How can a binder cover a helical surface where oily side chains lie right beside charged ones? Burying alanines and valines is usually favorable, but stripping water from an aspartate or glutamate is costly unless a polar partner takes its place. A site on a metal dependent phosphohydrolase from Frankiaceae poses this problem to a nanobody. All structures and binding outcomes here are computed, not measured.

Target: MRPEPGIAATESFAAEMHAGQLDKAGEEYIGHPLRVCATVGRTAAAAGVDPVHAQLAALLHDVVEDTPVTLANLAERGYSPQVVATVDALTKRPEEPVRDYLARVAADPAAVVVKHADMADNSDPVRLGRLPAEEADRLTRRYVARRAMLDELVVERAATPPGRHGSG

Starting nanobody: EVQLVESGGGLVQAGGSLRLFCAASGFDFSIFAMAWLRQAPGKRREWVALISADGTTSYADSVKDRFTISRDNAKNTVSLQMNSLKPEDTAIYFCARVFTIKDVLWGQGTQVTVSS

Numbering runs sequentially along each chain, without an antibody scheme. Initially, the binder's CDR3 loop lies against a largely nonpolar patch including target A47, P109, V113 and V154, while CDR2 faces target R147, D151 and E152. Each trial edits the best binder so far, called the parent, and is compared with it.

## Trial 1

What does L50->T + T100->S do?

Result: The predicted effect is strongly negative, with no reliable binding pose. In the parent, L50 in CDR2 touches target D151 and V155, and T100 in CDR3 touches target P109 and V112. Both edits remove carbon, probably weakening the packing.

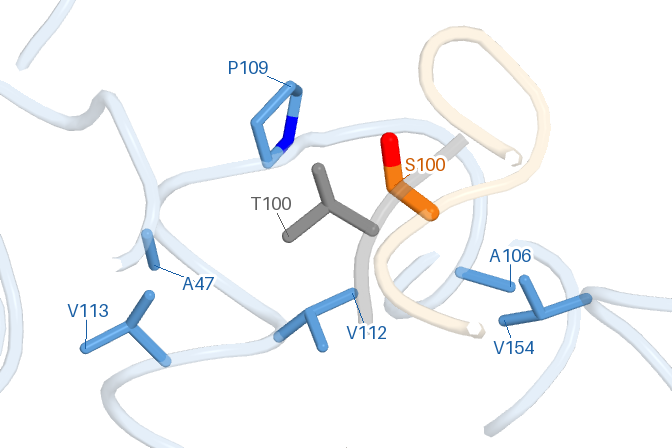
T100->S with target P109 and V112, showing the old side chain in gray, the new in orange and target residues in blue. Throughout, dashed lines are the polar contacts of just the one model drawn; the text counts only contacts that most of the models share.

## Trial 2

How does L50->R + I101->L fare?

Result: The pair is computed to be highly unfavorable and cannot be docked with confidence. Arginine may be too long for the spot beside target D151 and V155, despite its complementary charge. The second edit reshapes a CDR3 side chain that met target A107, V154 and R157.

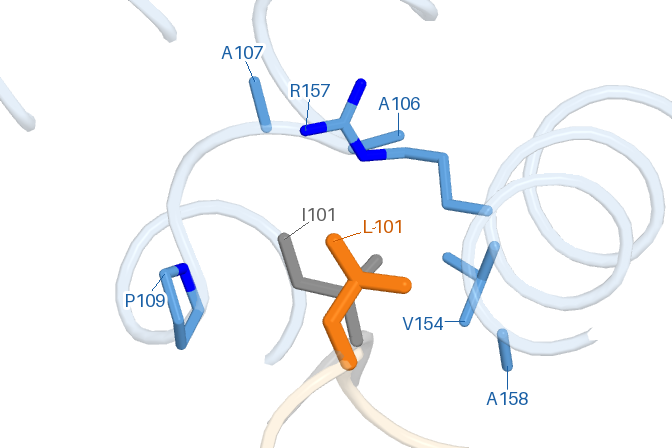
I101->L with target A107, V154 and R157.

## Trial 3

What follows from T56->V + I101->L?

Result: The predicted effect is positive, and this design becomes the parent. Position 56 in CDR2 loses its hydroxyl and shifts from target V144 to A148. L101 keeps target A107 and R157 while trading V154 for A158. Both new side chains plausibly suit these alanines, although binder S52 loses its hydrogen bond to target D151. Tolerance of L101 here suggests that R50 was the trouble in trial 2.

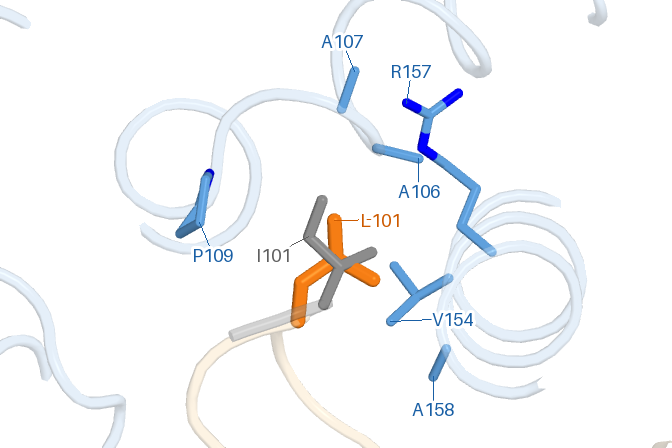
I101->L with target A107, R157 and A158.

## Trial 4

What happens with A33->F + S58->V + D103->N?

Result: These edits are computed to be very unfavorable, leaving no dependable pose. A33 in CDR1 sits against target D151, where a phenyl ring may not fit. The other edits alter light contact with target E152 and packing with target A47, so the cause is uncertain.

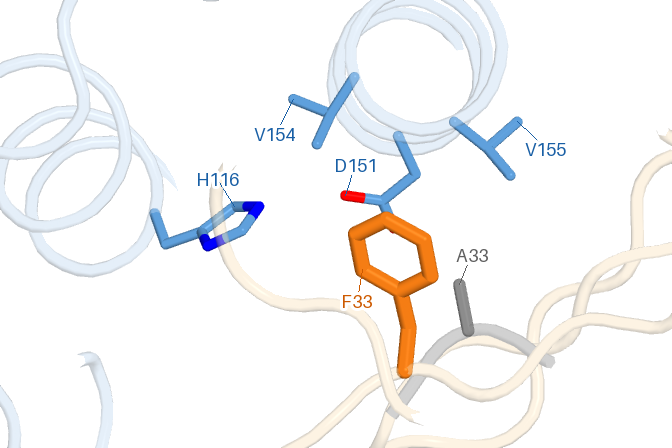
A33->F with target H116 and D151.

## Trial 5

How does L50->I + R97->H + D103->Y compare?

Result: The predicted effect is strongly negative. I50 keeps target D151 and E152 and adds V155. In CDR3, H97 loses a faint contact with target A46, and Y103 leaves target A47 to graze A158. These losses may outweigh the new packing, including some gained by CDR1.

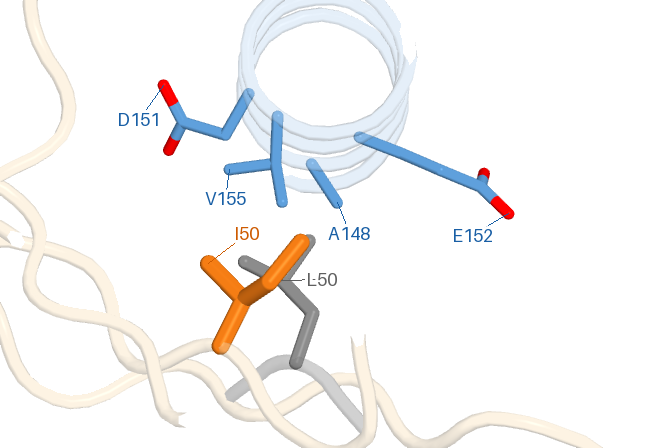
L50->I with target D151, E152 and V155.

## Trial 6

What comes of L50->F + L101->K?

Result: The combination is computed to be highly unfavorable, and its pose is uncertain. Lysine puts a positive charge where leucine touched target R157, inviting repulsion, while phenylalanine may crowd target D151 and E152.

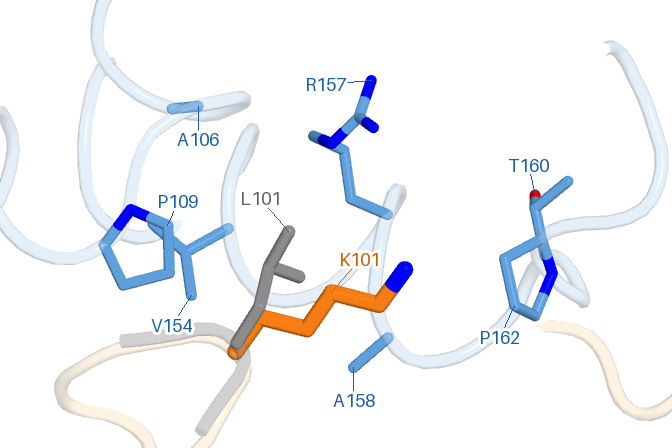
L101->K with target V154, R157 and A158.

## Trial 7

What does A33->R + S58->I do?

Result: A large negative effect is predicted, without a trustworthy pose. Arginine could in principle pair with target D151, but alanine already touches that residue, suggesting little room. Isoleucine also removes a hydroxyl near target E152.

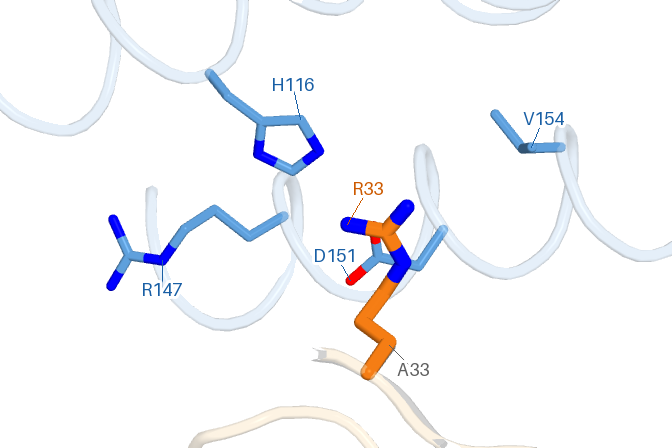
A33->R laid onto the parent's pose, with target R147 and D151.

## Trial 8

How does I31->L + V98->I + D103->S fare?

Result: The predicted effect is strongly positive, and all three edits enter the parent. I98 in CDR3 keeps target V154 and V155, and its extra carbon may fill the space better. S103 stays against target A47, perhaps sparing the cost of burying a charge there. Binder T100 also gains packing with target A47, and L101 exchanges target A107 for V154. Position 31 in CDR1 makes no lasting contact before or after, but no single edit can take the credit.

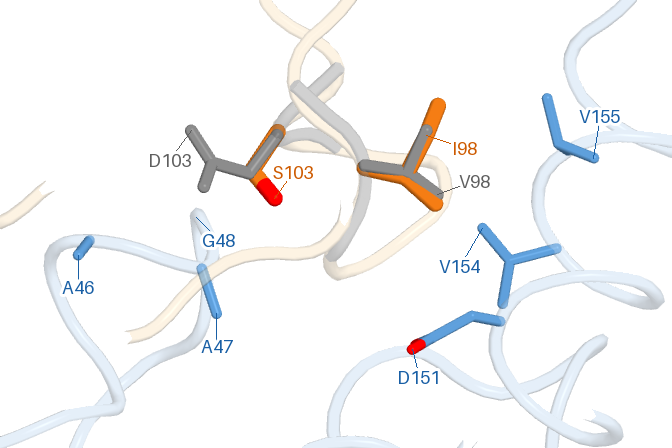
V98->I + D103->S with target A47, V154 and V155.

## Trial 9

What follows from L50->F + S103->N?

Result: The pair is computed to be unfavorable. F50 adds target A148, and N103 donates a hydrogen bond to the backbone of target A46. However, binder W47 loses target V155, and binder F99 loses target V112 and V113. The new contacts may come at the expense of more valuable nonpolar packing.

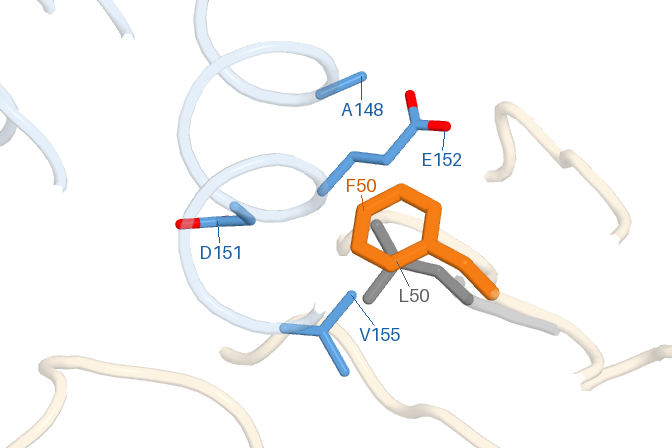
L50->F with target A148, D151 and E152.

## Trial 10

What happens with I98->S + T100->Y + S103->N?

Result: The predicted effect is strongly negative, and no convincing pose emerges. Serine removes the hydrocarbon that met target V154 and V155. Tyrosine may overfill the niche by target P109 and V112, where threonine hydrogen-bonded to the backbone of target A47.

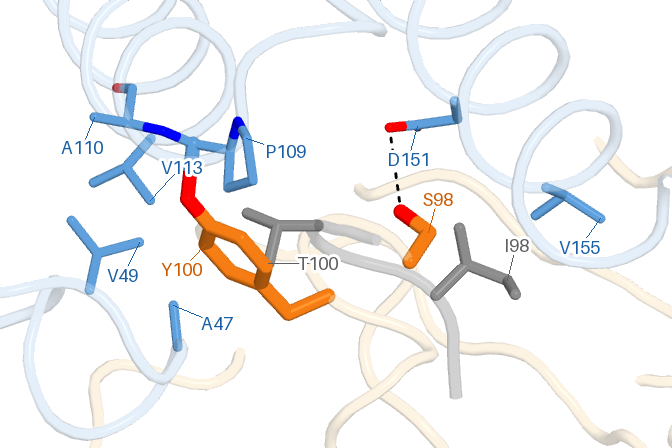
I98->S + T100->Y with target A47, P109 and V155.

## Trial 11

How does I98->F + L101->E compare?

Result: This design is computed to be very unfavorable. E101 forms a salt bridge with target R157 and F98 retains target V155, but both positions lose target V154. The charge pair apparently cannot make up for the lost packing.

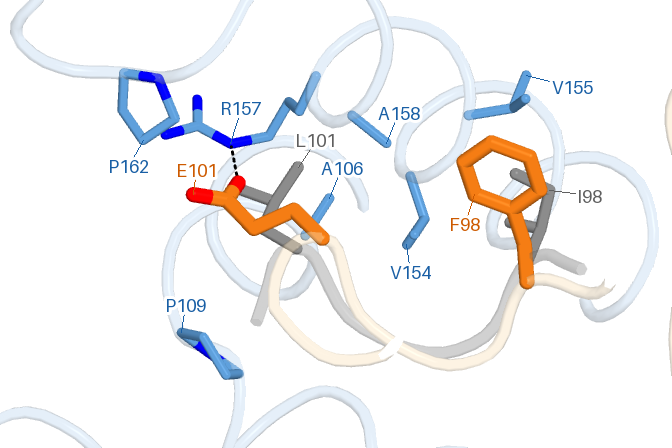
I98->F + L101->E with target V154, V155 and R157.

## Trial 12

What comes of F99->M + L101->Q?

Result: A strongly negative effect is predicted. In CDR3, M99 touches target A46 and A47 but gives up the ring's contacts with target V112, V113 and H116. Q101 hydrogen-bonds to the backbone of target A107 but loses target V154. Poorer coverage of the valines is the likely cost.

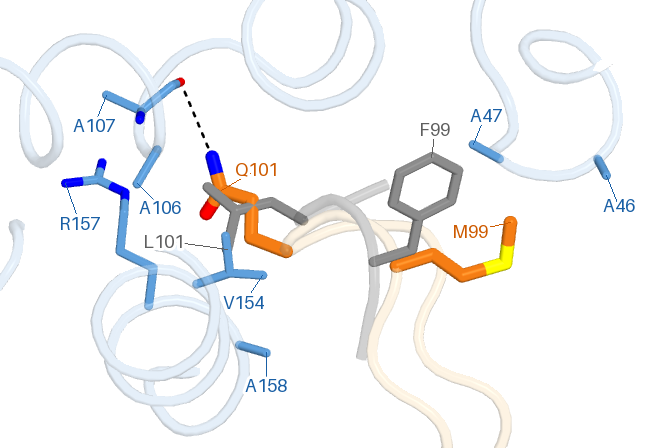
F99->M + L101->Q with target A47, A107 and V154.

## Trial 13

What does V56->T + S58->R do?

Result: The pair is computed to be favorable and is carried forward. Where serine only grazed target E152, R58 in CDR2 forms a salt bridge with it and lies against target A148. This may outweigh repulsion from nearby target R99. The restored T56 returns to target V144, and binder S52 regains its hydrogen bond to target D151, so either edit could contribute.

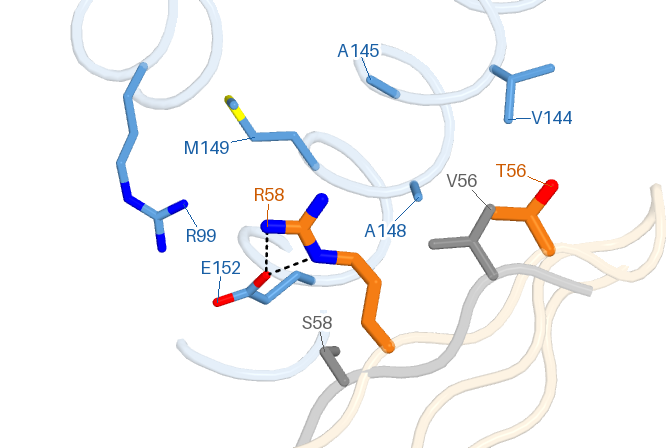
V56->T + S58->R with target R99, V144, A148 and E152.

## Trial 14

How does A33->P + L50->F + L101->G fare?

Result: The predicted effect is strongly negative, with no settled pose. Glycine removes the side chain that met target V154, R157 and A158. Near target D151, proline may distort CDR1 and phenylalanine adds bulk.

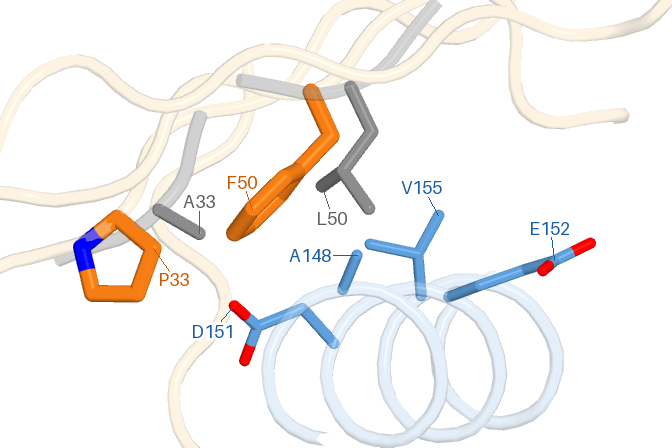
A33->P + L50->F with target D151 and E152.

## Trial 15

What follows from R58->Y + I98->Y + F99->Y?

Result: The set is computed to be highly unfavorable and cannot be placed reliably. Y58 lacks the charge that paired with target E152. The other tyrosines bring bulk and hydroxyls to positions facing target valines, probably a poor match.

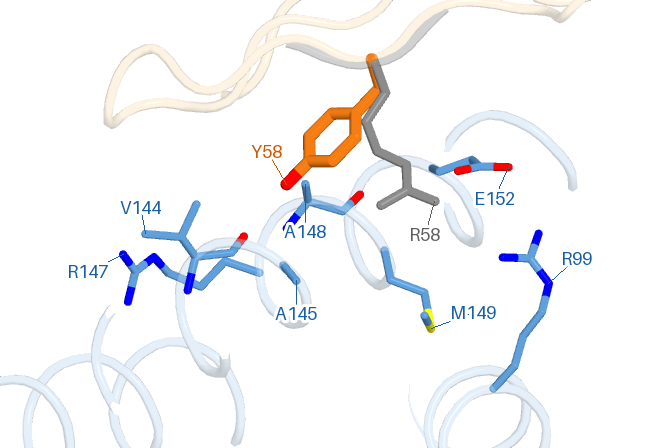
R58->Y laid onto the parent's pose, with target A148 and E152.

## Trial 16

What happens with F32->W + S52->R?

Result: The predicted effect is large and negative, and the pose is unresolved. In the parent, F32 in CDR1 rests on target A46, and S52 in CDR2 hydrogen-bonds to target D151. Either larger replacement could push the surfaces apart.

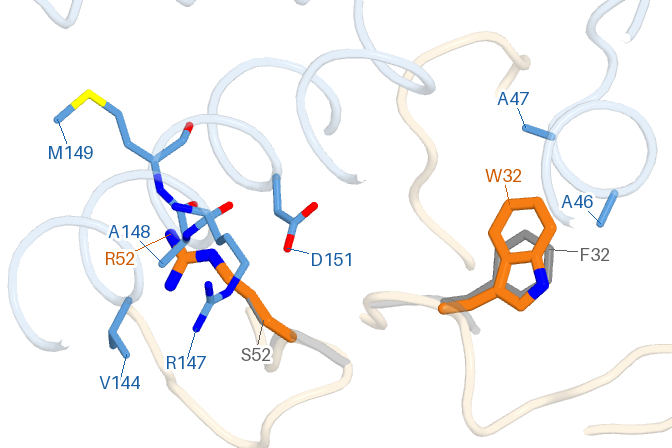
F32->W + S52->R laid onto the parent's pose, with target A46 and D151.

## Trial 17

How does T100->L + L101->V compare?

Result: These edits are computed to be very unfavorable, with no credible pose. L100 has no hydroxyl to offer the backbone of target A47, and the shorter V101 may fail to span target V154, R157 and A158.

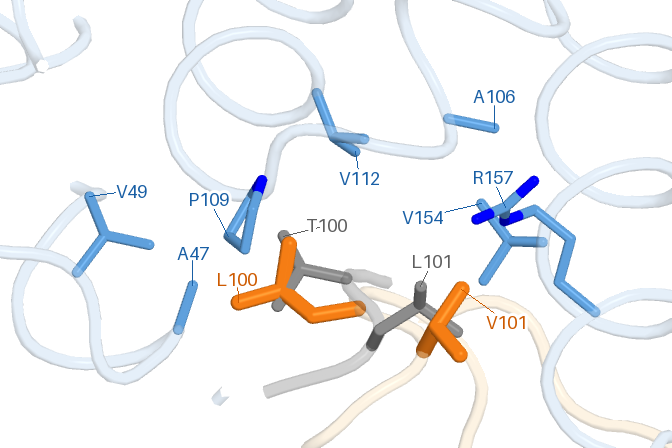
T100->L + L101->V with target A47, P109 and V154.

## What the predictions favor

The best design comes from trial 13 and is predicted to be far better than the start. It carries I31->L + S58->R + V98->I + I101->L + D103->S.

Final nanobody: EVQLVESGGGLVQAGGSLRLFCAASGFDFSLFAMAWLRQAPGKRREWVALISADGTTRYADSVKDRFTISRDNAKNTVSLQMNSLKPEDTAIYFCARIFTLKSVLWGQGTQVTVSS

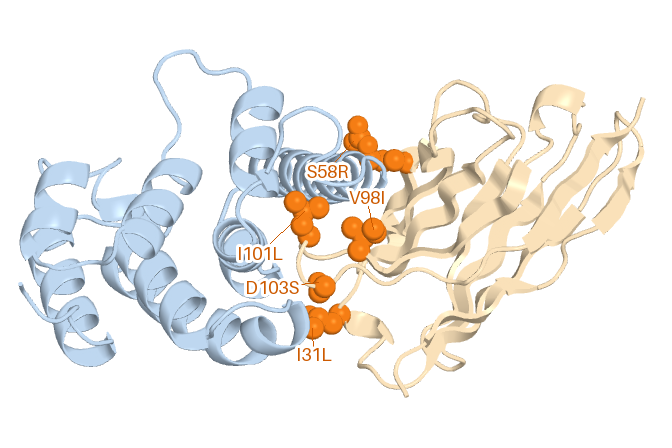
The final complex, with the target in pale blue, the binder in pale orange and side chains that differ from the start as orange spheres.

Because edits always came in groups, preferences at single positions are inferences. On the nonpolar patch, the predictions favor aliphatic binder residues I98 and L101 around target V154, and the ring of F99 against target V112, V113 and H116. Small hydroxyl-bearing T100 and S103 hydrogen-bond to the backbone of target A47. The binder's unedited L37, W47, V104 and W106 cover the target helix from V155 to A159.

At the charged edge, the predictions favor complementary partners: binder S52 for target D151, D54 for target R147, and R58 for target E152, with a small A33 and a medium-sized L50 alongside.

They disfavor added bulk at binder positions 33, 50, 52 and 100, aromatic or polar residues at 98, and charged, polar or shortened side chains at 101. Designs that gain a hydrogen bond or salt bridge while losing several contacts with the target's valines are consistently predicted to fare worse.